Reading a nanobody interface with a DUF4325 domain-containing protein

The target is a DUF4325 domain-containing protein from Bacteroidota: MNTIQIKAHVGGTSTNDEGCTLKYLLFPYFRDNVPVMVSFKGTTPMSSSFFNSSFGELIDEFGYDTFKSVVLPRDITASHLNLIKMYIKMHQQNETA

The starting binder is a 112-residue nanobody: EVQLVESGGGLVQAGGSLRLSCVASGITFPDNALAWYRQPPGNERDWVATIVRSYTDYADSVKGRFTVSRDNAKNTLYLQMNSLEPEDTATYYCWDIKNDIWGQGTLVTVSS

Modelled complex:
């Protein structure tokens, strides 16, 4: 199984441009529905801008079920996971409102 | 009715071993990604290990000492913990990543 280390490819987890970089790295895995380990080692809690341009856009295109099957987190605390879950929940609720 | 229940925690001396179990009810785990997390006293709940089908991955602090496995026929996830250290003292939780369901935790205390 492949591993993508976020910090190897972006300077931080705060901007739309940084989020877009992660989106492009993950896109083939989403397209092919292939699981990949995503390492958060060395990152700070992601901003909403980073989330929206990365996981948010991938969820919009491929759906939440694909996101849950493809993105397998490692090196991440439960508190950072909860932040991401909050972004996902708000993203999905806003789409249905 | 979907629950994850951890067991196998207890008091053990440093250098000892324990095997934790996480039993699922109400669902079957054939394709789910499953993980172990732990929360030391006064600290955040942090990642320990993940299993997806036959693939396993571990936090650096436990690699070589802990082994995650599963028995899909029994809907059970295991964590074999060897060469335990006082720093391994924590409440251990299993997590079904896809369904976002956590167990209630099982306490492991490693005495020096």
């Amino acid at each position: 199984m492949n591993t993508i280390q976020i910090k190897a490819h972006v300077g931080g987890t705060s901007t739309n441009d940084e989020g877009c970089t992660l989106k492009y790295l993950l896109f083939p895995y989403f397209r092919d529905n292939v699981p990949v380990m995503v390492s958060f080692k060395g990152t700070t809690p992601m901003s909403s801008s980073f989330f929206n341009s990365s996981f948010g856009e991938l969820i919009d295109e491929f759906g939440y079920d694909t996101f849950k099957s493809v993105v397998l987190p490692r090196d991440i605390t439960a508190s950072h996971l909860n932040l991401i879950k909050m972004y996902i929940k708000m993203h999905q609720q806003n789409e249905t409102a | 009715e979907v629950q994850l229940v951890e067991s196998g925690g207890g008091l053990v001396q440093a250098g000892g071993s324990l095997r934790l179990s996480c039993v699922a009810s109400g669902i079957t785990f054939p394709d789910n990604a499953l993980a172990w997390y732990r929360q030391p006293p006064g600290n955040e709940r942090d990642w320990v290990a993940t299993i997806v089908r036959s693939y396993t991955d571990y936090a650096d602090s436990v690699k070589g000492r802990f082994t995650v496995s599963r028995d899909n026929a029994k809907n059970t996830l295991y964590l074999q913990m060897n060469s335990l250290e006082p720093e391994d003292t924590a409440t251990y939780y299993c997590w079904d990543i896809k369904n976002d369901i956590w167990g209630q935790g099982t306490l492991v205390t490693v005495s020096s």

Numbering runs sequentially along each chain, without an antibody scheme. Nothing here is measured in an experiment; structures and binding effects alike are computational predictions.

The site centres on the target's Leu72, Pro73 and Arg74 in a strand, the following loop, and the helix bearing Ala78, Leu81 and Lys85. The binder meets it with CDR2, CDR3 and framework residues, including Tyr37, Arg45 and Trp47. Each candidate is built on the best design so far, called the reference.

Is binding better after Ala33Val in CDR1 and Asp100Ser in CDR3, or not? Prediction: Not. It's far worse. In the reference, Ala33 grazes target Leu72 and Asp100 forms a salt bridge with target Lys85. The candidate cannot be placed reliably on the target; added bulk, lost charge or both could be responsible.

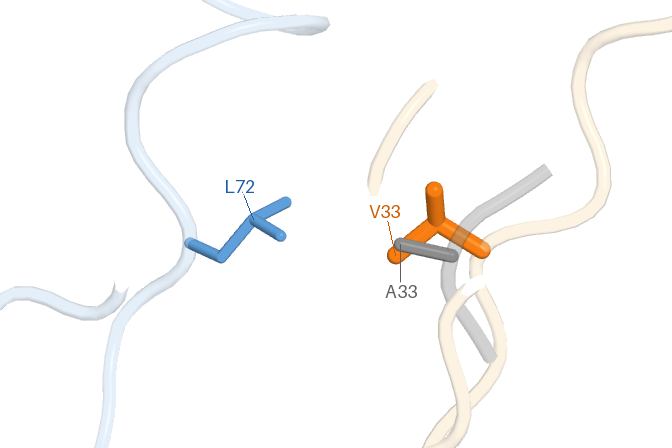
Ala33Val is overlaid on the reference pose near target Leu72, with the old side chain gray, the new orange and the target blue. The close-ups each come from a single predicted structure, whose polar contacts are dashed; the discussion ignores those that don't recur across predictions.

True or false: Ala33Lys alone alters binding very little. Prediction: False; binding deteriorates sharply. A methyl group beside target Leu72 becomes a long, charged chain, and no dependable complex emerges. This spot probably lacks room for lysine, or a way to accommodate its charge.

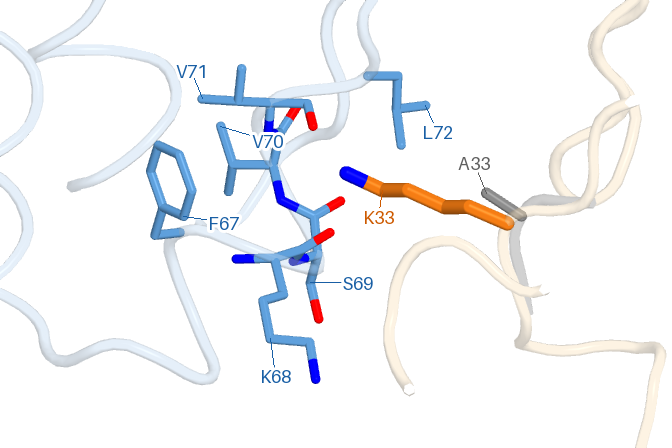
Ala33Lys is overlaid on the reference pose beside target residues Phe67 through Leu72.

Is binding enhanced by Tyr55Arg in CDR2? Prediction: No, diminished. Tyrosine rests against target Met1; arginine keeps that contact and adds a hydrogen bond to the Met1 backbone. An extra bond need not be a net gain, and an aromatic ring may suit the nonpolar methionine better.

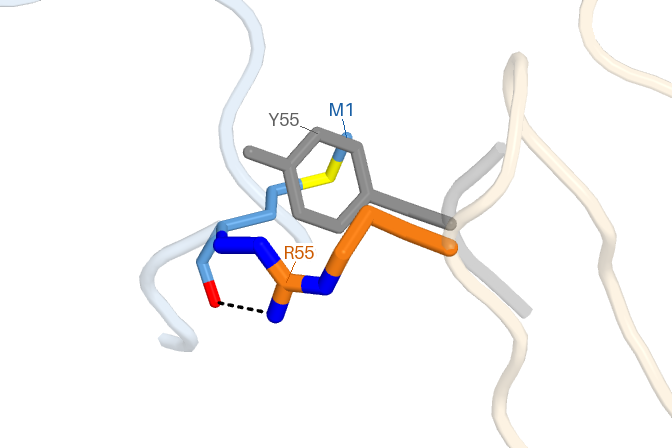
Tyr55Arg is shown with target Met1.

Rank Ala33Ile plus Asp100Glu against the reference: which binds more strongly? Prediction: The reference, by far. With no trustworthy placement, the fate of the contacts with target Leu72 and Lys85 is unknown. Glutamate retains the negative charge, so charge alone does not rescue this pair, but either longer side chain could be at fault.

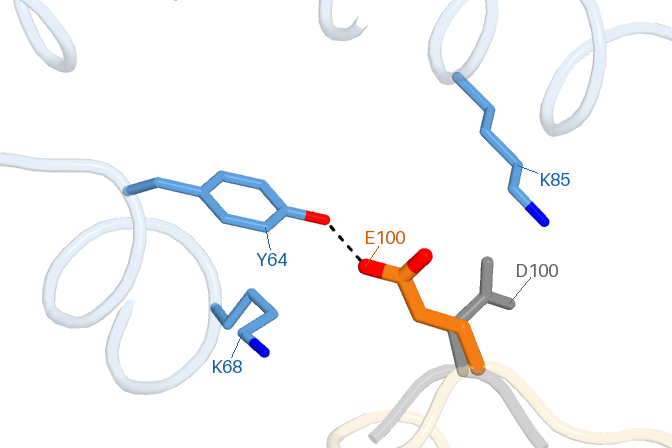
Asp100Glu is shown with target Tyr64, Lys68 and Lys85.

Up, down or flat: how does Thr50Val in CDR2 affect binding? Prediction: Down, steeply. Thr50 lies against target Met37, while the candidate finds no convincing binding position. Valine is similar in size but swaps a hydroxyl for a methyl. That hydroxyl may matter, although the contacts do not show why.

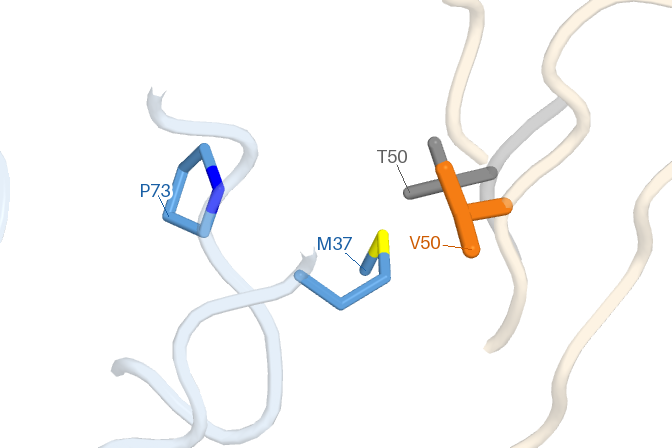
Thr50Val is shown with target Met37 and Pro73.

How does Trp95Val in CDR3 look for binding? Prediction: Poor; binding deteriorates greatly. Tryptophan spans target Pro73 and Leu81, and with valine the complex becomes uncertain. The small side chain presumably cannot cover this hydrophobic patch between strand and helix.

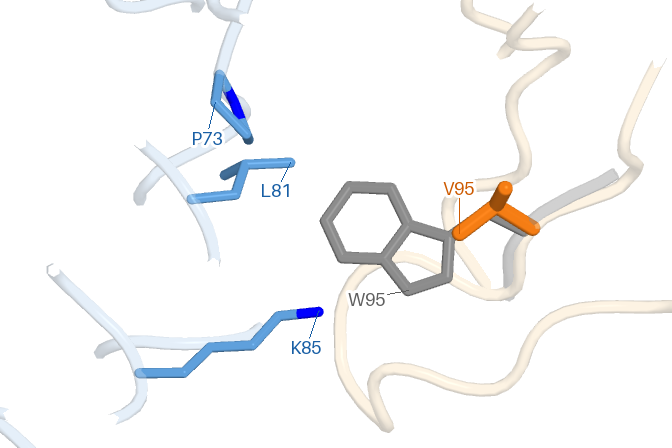
Trp95Val is overlaid on the reference pose with target Pro73, Leu81 and Lys85.

Is binding better after Asp100Tyr, or not? Prediction: Not. It's much worse. A bulky neutral ring replaces the carboxylate paired with target Lys85, leaving no reliable binding arrangement. This isolates position 100 as sensitive, though it cannot separate the lost salt bridge from possible crowding.

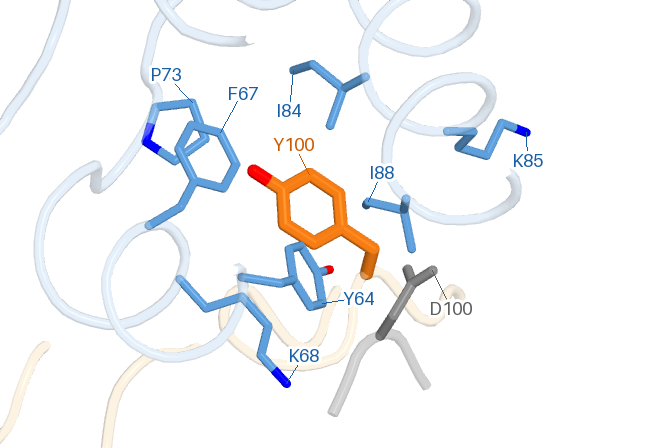
Asp100Tyr is shown among target residues including Tyr64, Lys68, Ile84 and Lys85.

True or false: Pro30Arg with Asn32His, both in CDR1, makes little difference. Prediction: False; binding improves. Neither position touches the target consistently, before or after, so contacts do not explain the gain. An effect on loop shape is possible. Both changes enter the reference.

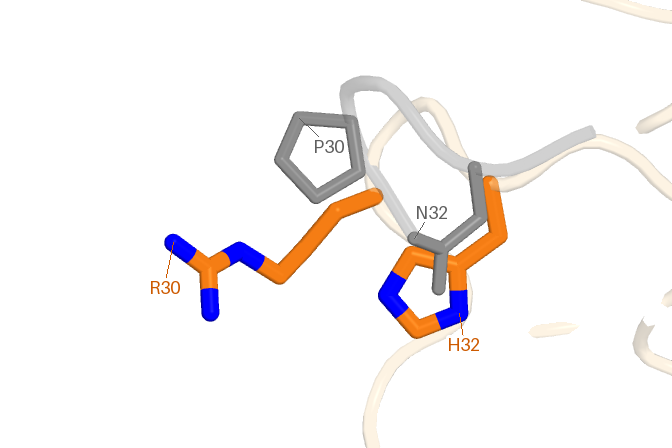
Pro30Arg and Asn32His are shown, with no target residue close enough to draw.

Is binding enhanced by Val52Tyr with Arg53Gly in CDR2? Prediction: No, essentially unaltered. Val52 touches target Met1 and Leu72, and tyrosine reaches Pro35 as well. Position 53 has no lasting contact either way. Broader packing brings no evident benefit in this pair, and the reference stands.

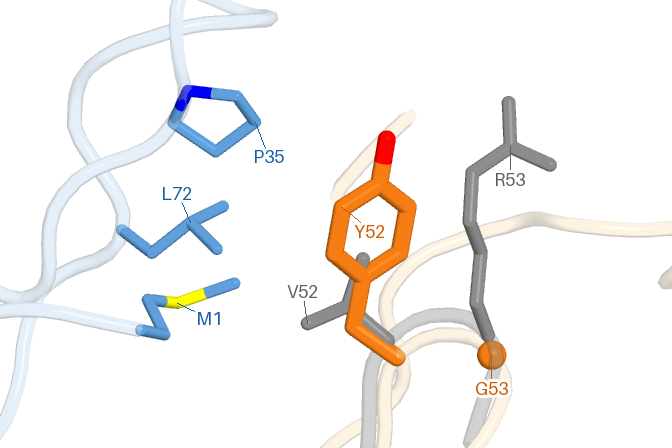
Val52Tyr and Arg53Gly are shown with target Met1, Pro35 and Leu72.

Rank Leu34Ile in CDR1 plus Val52Leu against the reference: which binds more strongly? Prediction: The candidate appears stronger. Position 52 trades target Met1 and Leu72 for Pro35, while neither residue at 34 steadily engages the target. Leucine may fit the nonpolar proline ring well, or isoleucine may adjust the binder internally. Neither can be credited alone, and both are kept.

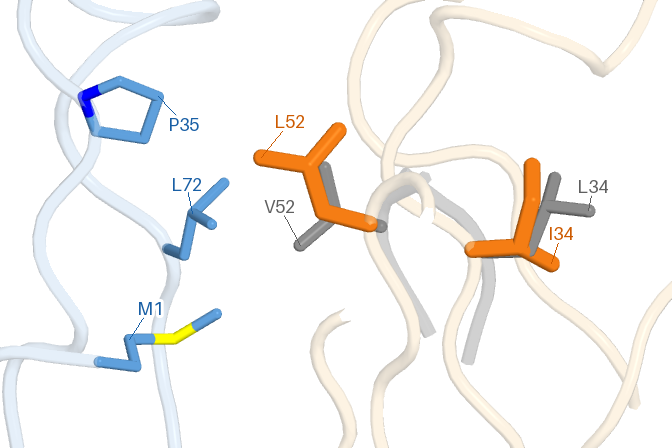
Val52Leu and Leu34Ile are shown with target Met1, Pro35 and Leu72.

Up, down or flat: what do Thr50Leu and Asp57Glu in CDR2 do to binding? Prediction: Far down. Position 50 loses its light touch on target Met37 and Pro73, and position 57 its salt bridge to target Arg74. Binder Tyr37 also leaves target Leu81, and binder Tyr58 loses its backbone hydrogen bond to Arg74. Such scattered losses suggest that one or both larger side chains displace the binder.

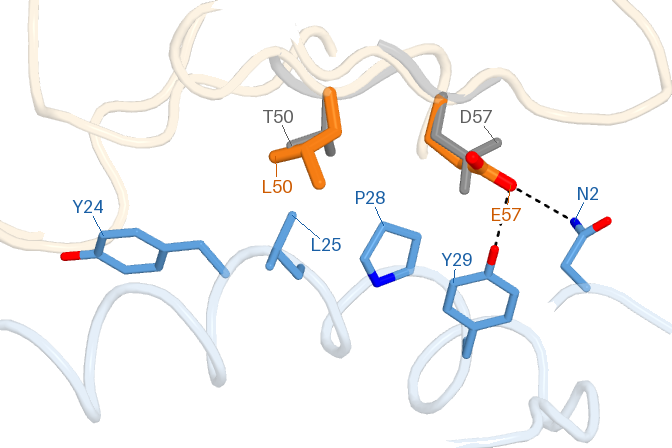
Thr50Leu and Asp57Glu are shown with the old binder overlaid on the new pose, near target Asn2, Tyr24, Leu25, Pro28 and Tyr29.

How does Tyr58Asn in CDR2 look alongside Asp100Tyr? Prediction: Poor; binding falls heavily. The original residues engage target Arg74 and Lys85 respectively, whereas the candidate has no credible placement. Asp100Tyr was already damaging by itself, so we learn little about Tyr58Asn.

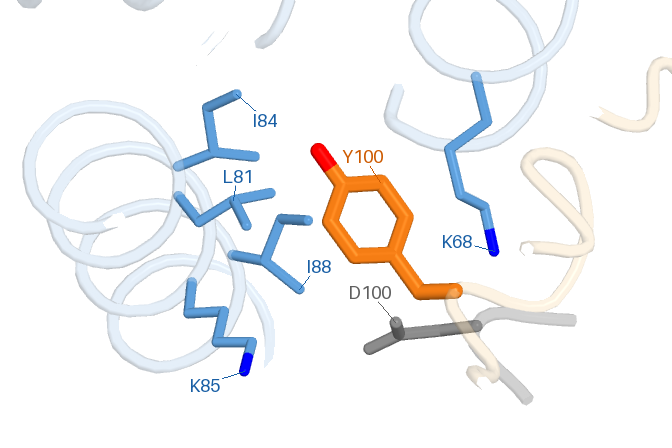
Asp100Tyr is shown with target Lys68, Leu81, Ile84, Lys85 and Ile88.

Is binding better after Asn99Arg in CDR3, or not? Prediction: Not better; about unchanged. Neither side chain holds on to the target. Nearby, binder Ile97 settles against target Pro73 and binder Lys98 gains a hydrogen bond to target Ser69, without apparent net benefit. The change is not kept.

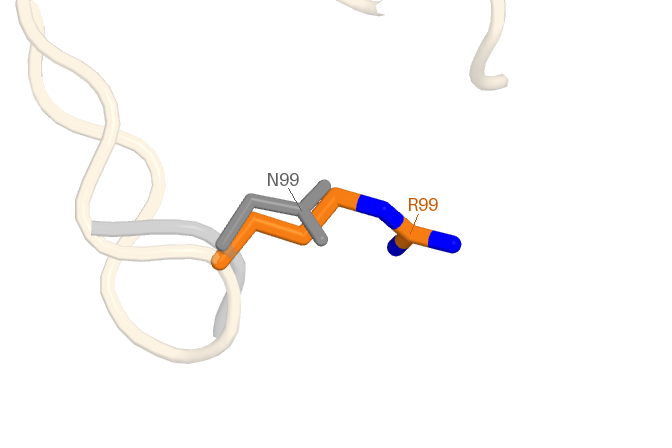
Asn99Arg is shown, with no target residue near enough to draw.

True or false: Ile97Asn in CDR3 hardly affects binding. Prediction: False; binding improves. Isoleucine only brushes target Lys68 and Pro73. Asparagine hydrogen-bonds to the backbone and side chain of Lys68, and its own backbone bonds to that lysine too. An amide both donates and accepts hydrogen bonds, which plausibly suits this polar spot. In the binder's framework, Trp102 now meets target Ala78, Trp47 forms a backbone-to-backbone bond with target Ile76, and Tyr37 exchanges its hydrogen bond to Ile76 for packing. This becomes the reference.

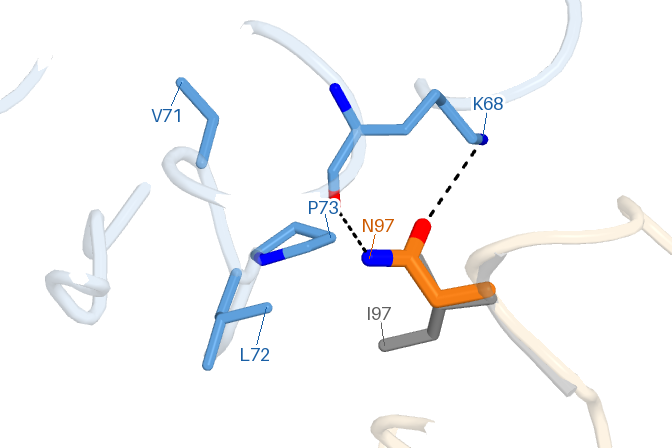
Ile97Asn is shown with target Lys68, Val71, Leu72 and Pro73.

Is binding enhanced by Leu52Phe? Prediction: No, essentially unaltered. Phenylalanine keeps target Pro35 and adds Met1 and Leu72. As with tyrosine earlier, a ring seems to be tolerated here without being rewarded, and leucine stays.

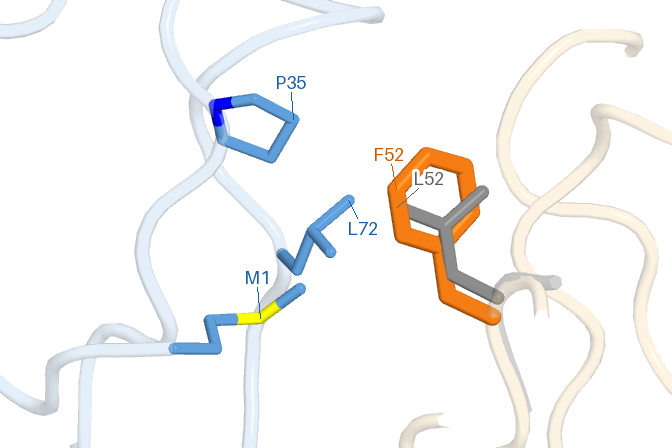
Leu52Phe is shown with target Met1, Pro35 and Leu72.

Rank Asp31Leu in CDR1 plus Ser54Asp in CDR2 against the reference: which binds more strongly? Prediction: Neither; they look equivalent. Both positions lack persistent target contacts before and after, which may be why their charges matter little here. Neither change is kept.

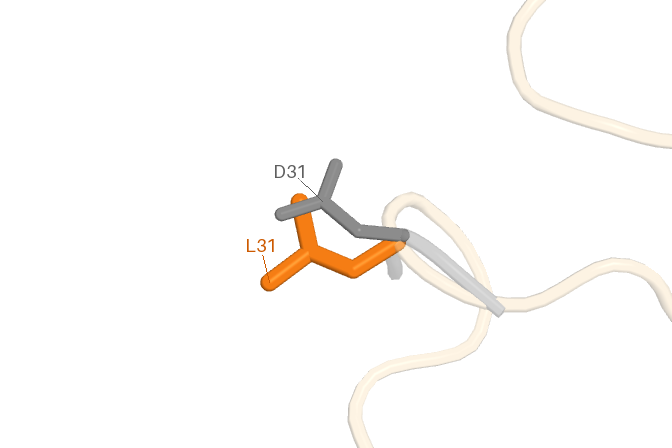
Asp31Leu is shown, with no target residue close enough to appear.

The best design overall carries Pro30Arg, Asn32His, Leu34Ile, Val52Leu and Ile97Asn. Its interface is modelled with confidence, and its predicted binding is far better than the starting binder's.

Its sequence is: EVQLVESGGGLVQAGGSLRLSCVASGITFRDHAIAWYRQPPGNERDWVATILRSYTDYADSVKGRFTVSRDNAKNTLYLQMNSLEPEDTATYYCWDNKNDIWGQGTLVTVSS

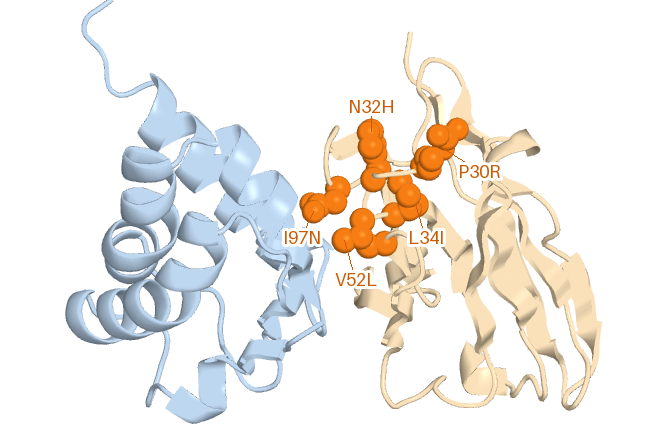
The final complex shows the target in pale blue, the binder in pale orange and the changed side chains as orange spheres.

What, then, does this target want? In the binder's CDR3, the predictions favor a large aromatic at 95 over target Pro73 and Leu81, aspartate at 100 facing Lys85, and asparagine at 97 bonding to Lys68. In CDR2, they favor threonine at 50, tyrosine at 55 against target Met1 and Met37, and aspartate at 57 opposite Arg74, although 57 is never varied alone. Leucine at 52 suffices beside target Pro35. The retained CDR1 changes belong to favorable pairs, but their individual roles are unresolved.

The binder's framework, never varied, supplies much of the remaining modelled interface: Tyr37, Glu44, Arg45, Trp47 and Trp102 line the target from Arg74 to Leu81, and Asp60 pairs with target Lys41.

The predictions favor keeping binder Ala33 small, since every candidate enlarging it fares far worse, though only lysine is tried alone. They argue against shrinking Trp95, making Thr50 hydrophobic, putting a ring at 100 or arginine at 55, and assuming that more contacts will improve predicted binding.